Side-chain swaps in a minibinder against an Lrp/AsnC family regulator

The binder covered a surface made of an exposed strand edge and the neighbouring helix of an Lrp/AsnC family transcriptional regulator from Kordiimonadales. The target sequence may represent one domain of that protein. Nothing here was made or tested in a laboratory, and all structures and binding effects were computed.

Target sequence: MISLDQKDKDILDLIIEDSKLSHQQIAEKINSSQASVWRRIKALEDMEVITGYGAKVNHEKLGFEMVAFAMITLNRHSRDTVGKFETAMQMSKAVLECHSITGQADYILKIQAHTIRQYEFFLNDELFRTPGVEHVQTSISLRPVKS

Starting binder, 73 residues: DELSEEEFERFRNALMDGNFPEINRERGRIYYVTIDARRRRDGDREYRVFDYTIVSVDGDRVRTYRFRDEVYD

The predicted pose of the binder on its target:
Amino acid sequence: MISLDQKDKDILDLIIEDSKLSHQQIAEKINSSQASVWRRIKALEDMEVITGYGAKVNHEKLGFEMVAFAMITLNRHSRDTVGKFETAMQMSKAVLECHSITGQADYILKIQAHTIRQYEFFLNDELFRTPGVEHVQTSISLRPVKS
Amino acid sequence: DELSEEEFERFRNALMDGNFPEINRERGRIYYVTIDARRRRDGDREYRVFDYTIVSVDGDRVRTYRFRDEVYD
């Protein structure tokens, strides 16, 4: 377990909210020096507490007007079947998230599509073409409340 | 509650193509959409069955719509 002090935690909270804050802006917010902030951020990156930076994107403005959450059941849990399924999900552009879960289903996916018609095509042409996929239970996201 | 074949096809197409304002105007606000999809076999033919369940709410009126698509290879 990595031990972080309160200033490290405060820096992480600020970066999670807005990664474009300058080191000077962060230093002002946590009552610290720019040099201290720089060293702390560098250490967090070196320890892989900060694993990367990315943009949050409004996918609706790109034409992806719907999001689906799909619970996947595989008919076999062999290493080969699981591996092929997970590789296919990692390679899919439509799949935003894939989690191996506990319970009655094996995975939950977050999937973007333009329409339900396109989503049905994705299920047939991509998901059910993956070995072992037996059952898919989908709920359509009506609107995001927090993201 | 019961739709003519023509009304049903308009509803289905509006839903499938994402025309929710049309649905909201005629059928009320969509509260719930699920798709239950599974692999099926009939003799030598393998296909997928997609069962849709849609619930709309218009004031106190709750309507449930169900339809099935079958997709063959």

In the starting model, the binder's first strand paired with the target strand running from Glu134 to Ile140. Its first helix met the target's Ile116 and Arg117, and its second and third strands faced the target's Glu120, Leu123 and Asn124. Each round altered the incumbent, the best binder up to that point.

Round 1 examined Phe50Leu, and the prediction was essentially unchanged binding. On the binder's second strand, Phe50 had rested against the target's Glu120, Leu123 and Asn124. Leucine gave up Asn124 but kept the others, suggesting that a smaller hydrophobic side chain could serve here. The starting design remained the incumbent.

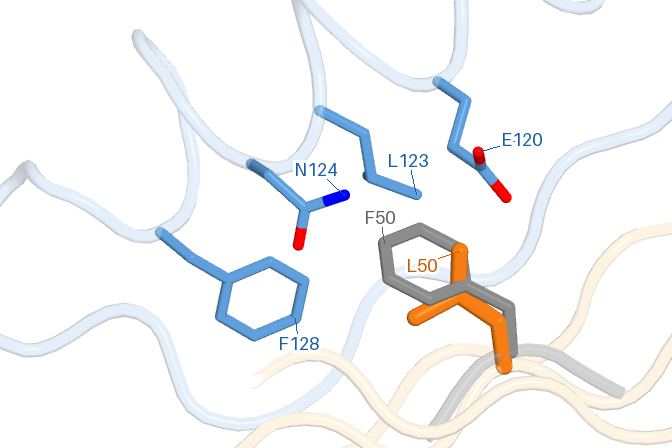
Phe50Leu beside target Glu120, Leu123, Asn124 and Phe128, with the old side chain gray, the new one orange and target residues blue. Dashes in these pictures mark polar contacts in a single prediction; the discussion ignores those that don't recur across predictions.

Round 2 assessed Ile35Arg with Phe50Glu, and modelled binding was far weaker than the incumbent's. Ile35, on the first strand, had lain against the target's Tyr119 and Thr138, with a backbone hydrogen bond to the latter. The variant yielded no reliable complex and was dropped. Putting charges into two hydrophobic contacts, one beside the target's acidic Glu120, was probably costly, though the effects were not separated.

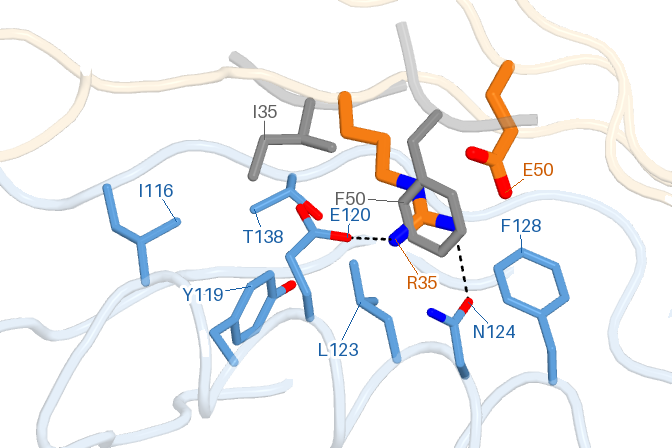
Ile35Arg and Phe50Glu with target residues including Tyr119, Glu120, Leu123 and Thr138.

In round 3, Phe8Tyr was expected to strengthen the complex, and it became the incumbent. Neither side chain at this first-helix position touched the target consistently. Elsewhere, binder Asp17 settled against target Arg117 and binder Phe20 against target Ile116 and Ile140, while binder Leu15 left Ile116. The added hydroxyl may have acted indirectly, by adjusting how the helices sat.

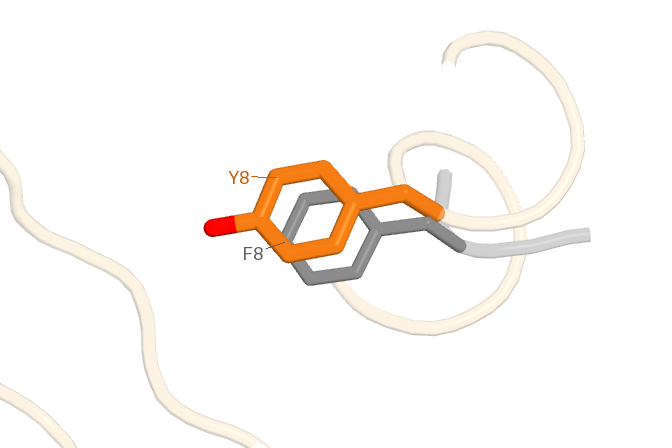
Phe8Tyr, with no target residue near enough to draw.

Introduced in round 4, Pro21Glu and Phe50Ile produced a predicted loss in binding and were discarded. Pro21, in the second helix, had touched the target's Glu65, whereas glutamate made no lasting contact. Phe50 had by now reached the target's Phe128 as well, but isoleucine retained only Glu120. The helical contacts gained in round 3 also disappeared, and a new salt bridge from binder Arg41 to target Glu134 evidently did not compensate.

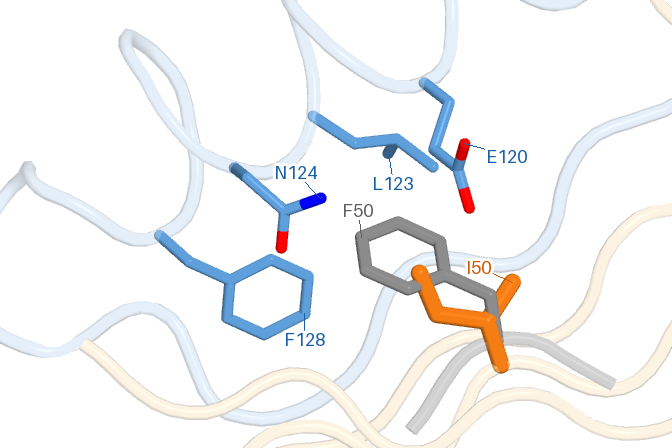
Phe50Ile with target Glu120, Leu123, Asn124 and Phe128.

Round 5 modelled Asp36Ser with Ala37Gln, which appeared to impair binding severely. On the first strand, Asp36 had hydrogen-bonded to the target's His135, while Ala37 touched its Phe128 and made a backbone bond to its Val136. No dependable bound arrangement emerged, and the pair was rejected. Serine may have been too short for the histidine, or glutamine too bulky for the alanine's space.

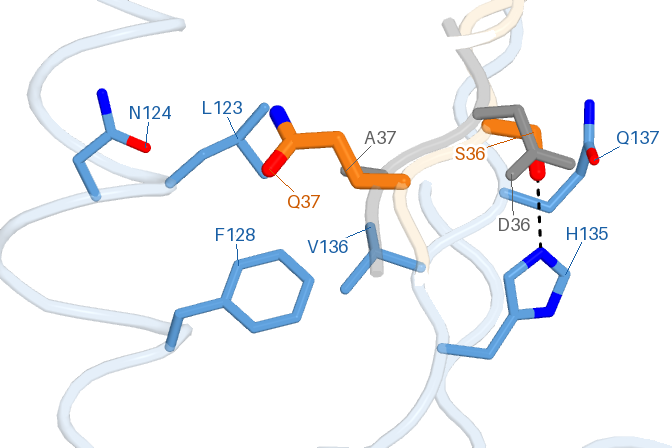
Asp36Ser and Ala37Gln with target residues including Phe128, His135 and Val136.

The round 6 variant, Ala37Asn with Phe50His, performed far worse than the incumbent in the prediction and was set aside. It could not be placed on the target with confidence. Both swaps put polar groups where nonpolar ones had met the target's Phe128, and either could have spoiled that patch.

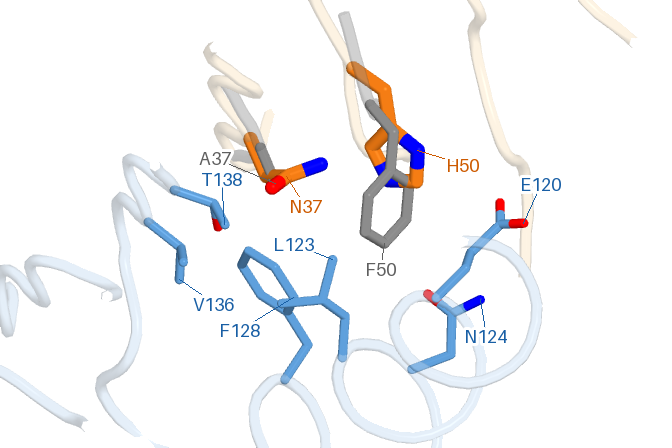
Ala37Asn and Phe50His with target residues including Leu123, Phe128 and Val136.

For Asp17Gly with Phe20Met in round 7, the predicted result was a large reduction in binding. Asp17 had formed a salt bridge with the target's Arg117, and Phe20 had covered its Ile116, Ile140 and Leu142. Neither replacement held a contact, and hydrogen bonds from binder Asn13 and Met16 were lost too. Glycine can loosen a helix, and flexible methionine may substitute poorly for a ring. The incumbent stayed.

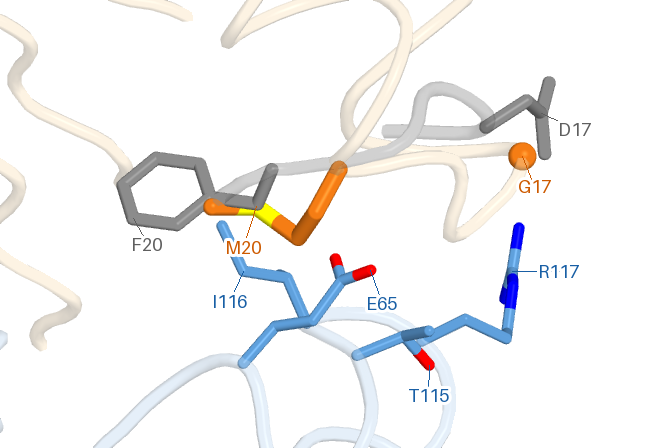
Phe20Met and Asp17Gly near target Glu65, Thr115, Ile116 and Arg117, with the old binder overlaid on the new pose.

Round 8 assessed Phe20Tyr with Ala37Leu, whose computed binding fell far below the incumbent's. No credible complex was obtained, and neither swap was kept. The tyrosine hydroxyl may have suited the hydrophobic patch around target Ile140 poorly. Larger residues at binder position 37 had now fared badly whether polar or nonpolar, which suggested crowding, although each came with another swap.

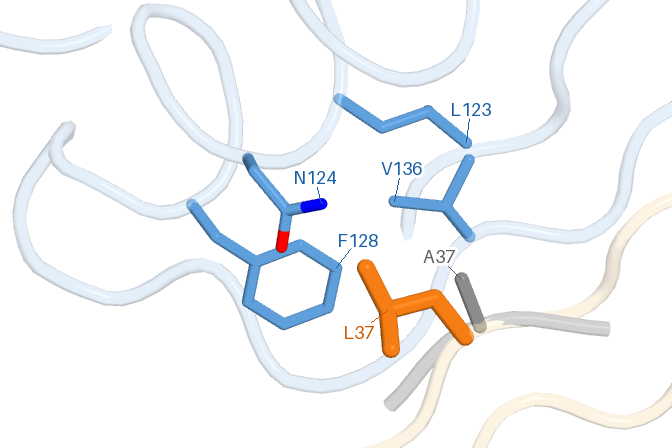
Ala37Leu with target Leu123, Asn124, Phe128 and Val136.

In round 9, Phe50Ile alone was expected to weaken the complex and was not adopted. Isoleucine touched only the target's Leu123, giving up Glu120, Asn124 and Phe128, and the round 3 helical contacts vanished again. In this background, the shorter, branched side chain apparently covered too little of the target helix.

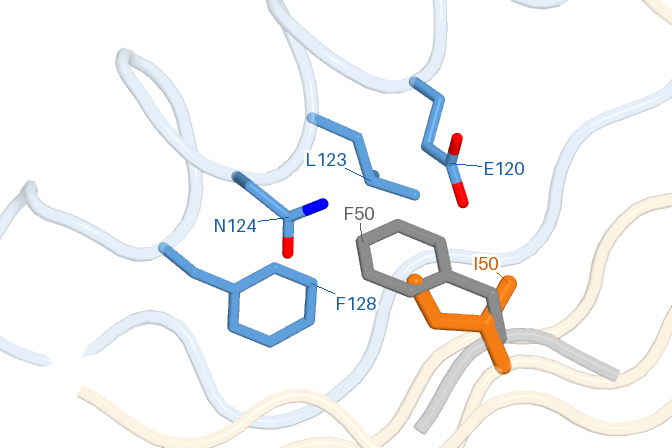
Phe50Ile with target Glu120, Leu123, Asn124 and Phe128.

Tyr52Leu and Asp69Asn, introduced in round 10, produced a large modelled loss and were discarded. Tyr52, on the second strand, had hydrogen-bonded to the target's Glu120, while leucine merely grazed Ile116. On the third strand, asparagine removed a like charge near Glu120 but scarcely reached it. Binder Phe20, Ile30 and Tyr32 also left target Leu142. Any relief of repulsion was probably outweighed by these losses.

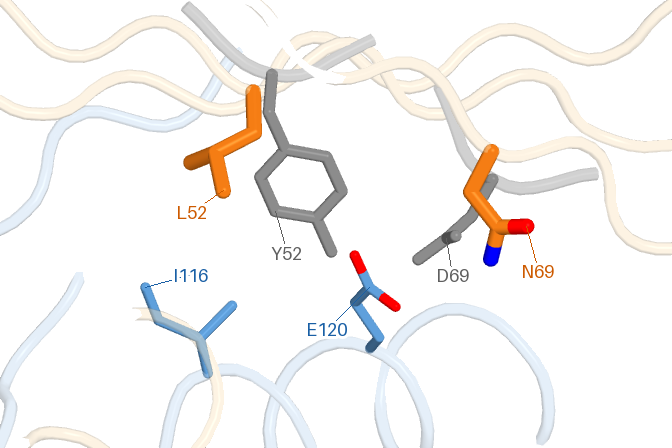
Tyr52Leu and Asp69Asn with target Ile116 and Glu120.

Round 11 modelled Arg48Asn with Phe50Ile, which appeared to enhance binding, and both were carried forward. On the second strand, Asn48 preserved arginine's hydrogen bond to the target's Asn124 and its contact with Phe128. Ile50 touched the target's Glu120 and Leu123, while binder Arg39 lost hydrogen bonds to the target backbone. Since Phe50Ile alone had been worse, Arg48Asn made the difference in this pairing, though it was never tried alone. A compact amide may have fitted better beside isoleucine, but the contacts did not explain the gain.

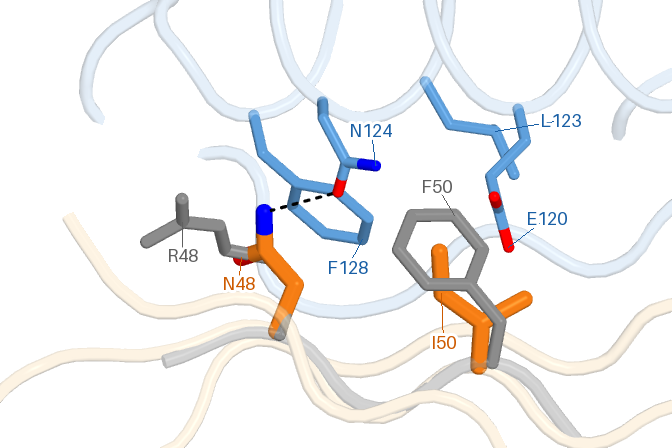
Phe50Ile and Arg48Asn with target Glu120, Leu123, Asn124 and Phe128.

In round 12, the Ile54Leu variant was predicted to perform worse than the incumbent and was dropped. Neither residue at this second-strand position engaged the target. Despite some new contacts, binder Asp17, Phe20 and Pro21 lost packing against target Arg117, Ile140 and Glu65, respectively. Altered side-chain branching may have disturbed the binder's own fold.

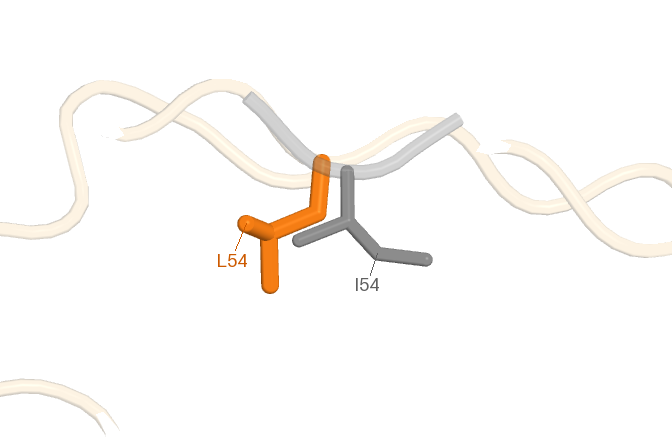
Ile54Leu, with no target residue close enough to show.

Round 13 examined Asn13Asp with Glu70Ile, and the prediction was reduced binding. In the first helix, Asp13 turned a hydrogen bond with the target's Arg117 into a salt bridge, while position 70 on the third strand remained out of contact. The round 3 helical contacts were lost, however. An added charge pair was thus no guarantee of improvement, and neither swap was retained.

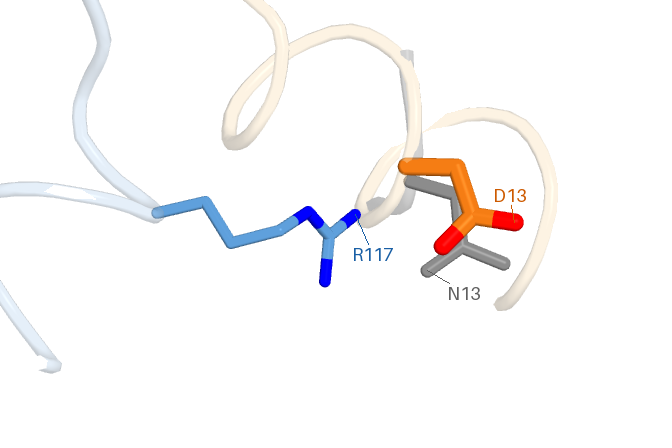
Asn13Asp with target Arg117.

Round 14 assessed Glu7Gln with Pro21Glu, and modelled binding was weaker than the incumbent's. Position 7, in the first helix, had no stable target contact before or after. Glu21 again lacked proline's contact with the target's Glu65, and the round 3 contacts slipped away. The pair was rejected.

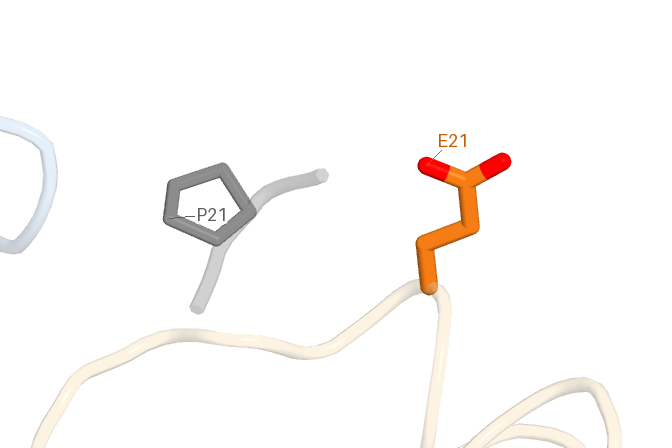
Pro21Glu, with the old binder overlaid on the new pose and no target residue within drawing range.

In round 15, Arg41Tyr was expected to leave the complex about as stable as before. Neither side chain at this first-strand position held onto the target, and no other contacts changed, which probably explained the tolerance. Arg41 was kept.

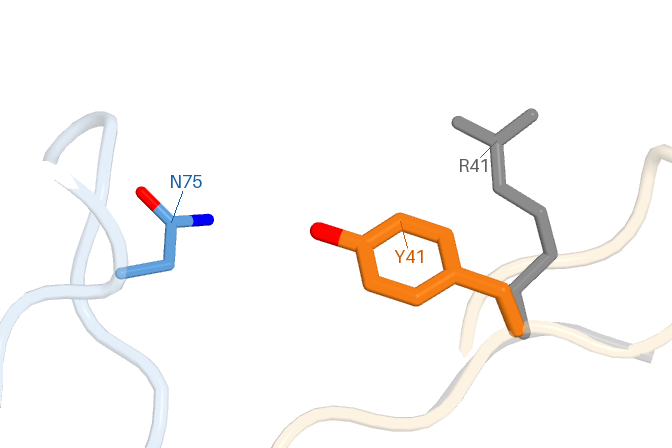
Arg41Tyr near target Asn75.

Introduced in round 16, Asp58Val produced a large predicted loss in binding and was discarded. This second-strand position had no persistent target contact with either residue, yet the round 3 helical contacts disappeared. Aspartate may have supported the binder's local shape, but the contacts did not account for the size of the loss.

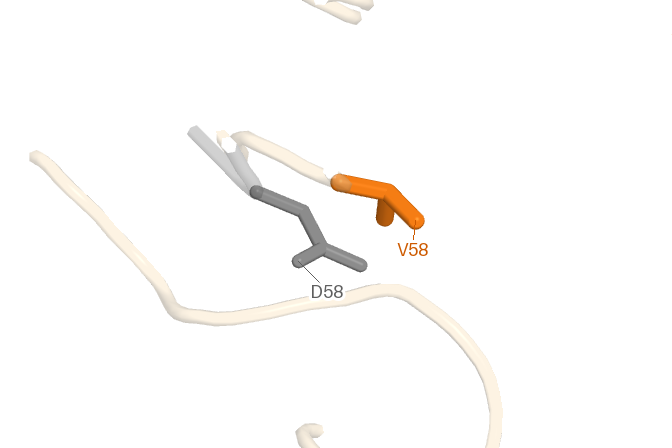
Asp58Val, with no target residue near enough to draw.

Round 17 modelled Pro21Glu alone, and it appeared to impair binding. The contact with the target's Glu65 was lost along with the round 3 contacts. Glutamate may have been repelled by Glu65, or proline's rigidity may have helped position neighbouring Phe20. The incumbent stood.

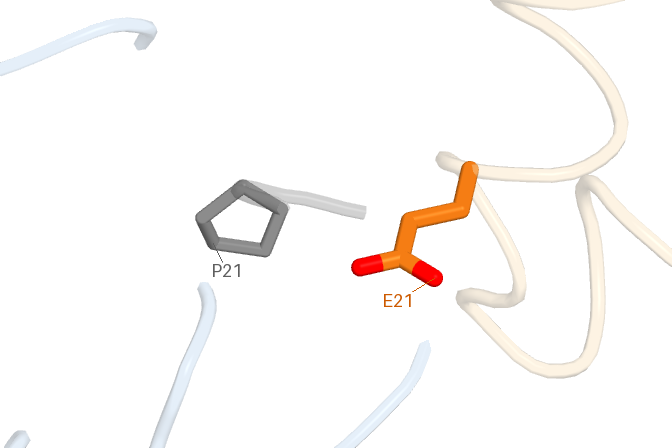
Pro21Glu, with the old binder superimposed on the new pose and no target residue close enough to show.

The best design overall came from round 11 and carried Phe8Tyr, Arg48Asn and Phe50Ile. It was predicted to bind far better than the start, with a confidently modelled interface.

Final binder: DELSEEEYERFRNALMDGNFPEINRERGRIYYVTIDARRRRDGDREYNVIDYTIVSVDGDRVRTYRFRDEVYD

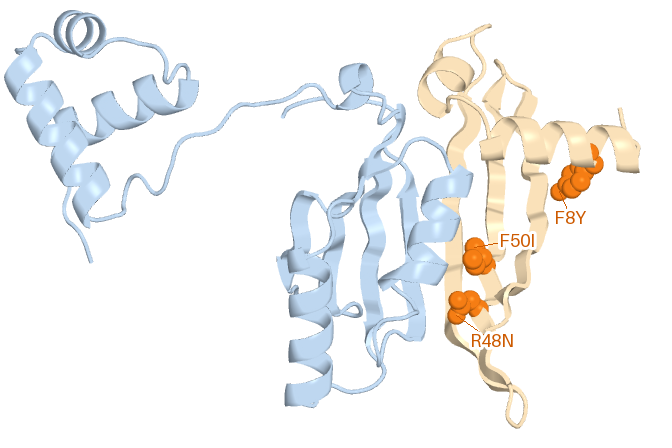
The whole final complex, with the target pale blue, the binder pale orange and side chains that differ from the start as orange spheres.

The predictions favored a binder strand paired with the target's strand edge, with hydrophobic Ile35 against target Tyr119 and Thr138, Asp36 bonded to target His135, and small Ala37 beside target Phe128. Along the target helix, they favored a compact amide at binder position 48 for Asn124, a hydrophobic residue at 50 for Leu123, and a hydrogen-bond donor at 52 for Glu120. Isoleucine at 50 was favored only together with Asn48.

On the binder's helices, the preferred model placed Asn13 and acidic Asp17 at target Arg117, Met16 and aromatic Phe20 on target Ile116, and Pro21 against target Glu65. Tyr8, Ile54 and Asp58 were preferred despite making no steady contact. The predictions argued against glutamate at 21 and, on evidence from paired swaps only, against bulk at 37, charge at 35, polar residues at 50 and replacing Asp17, Phe20 or Tyr52.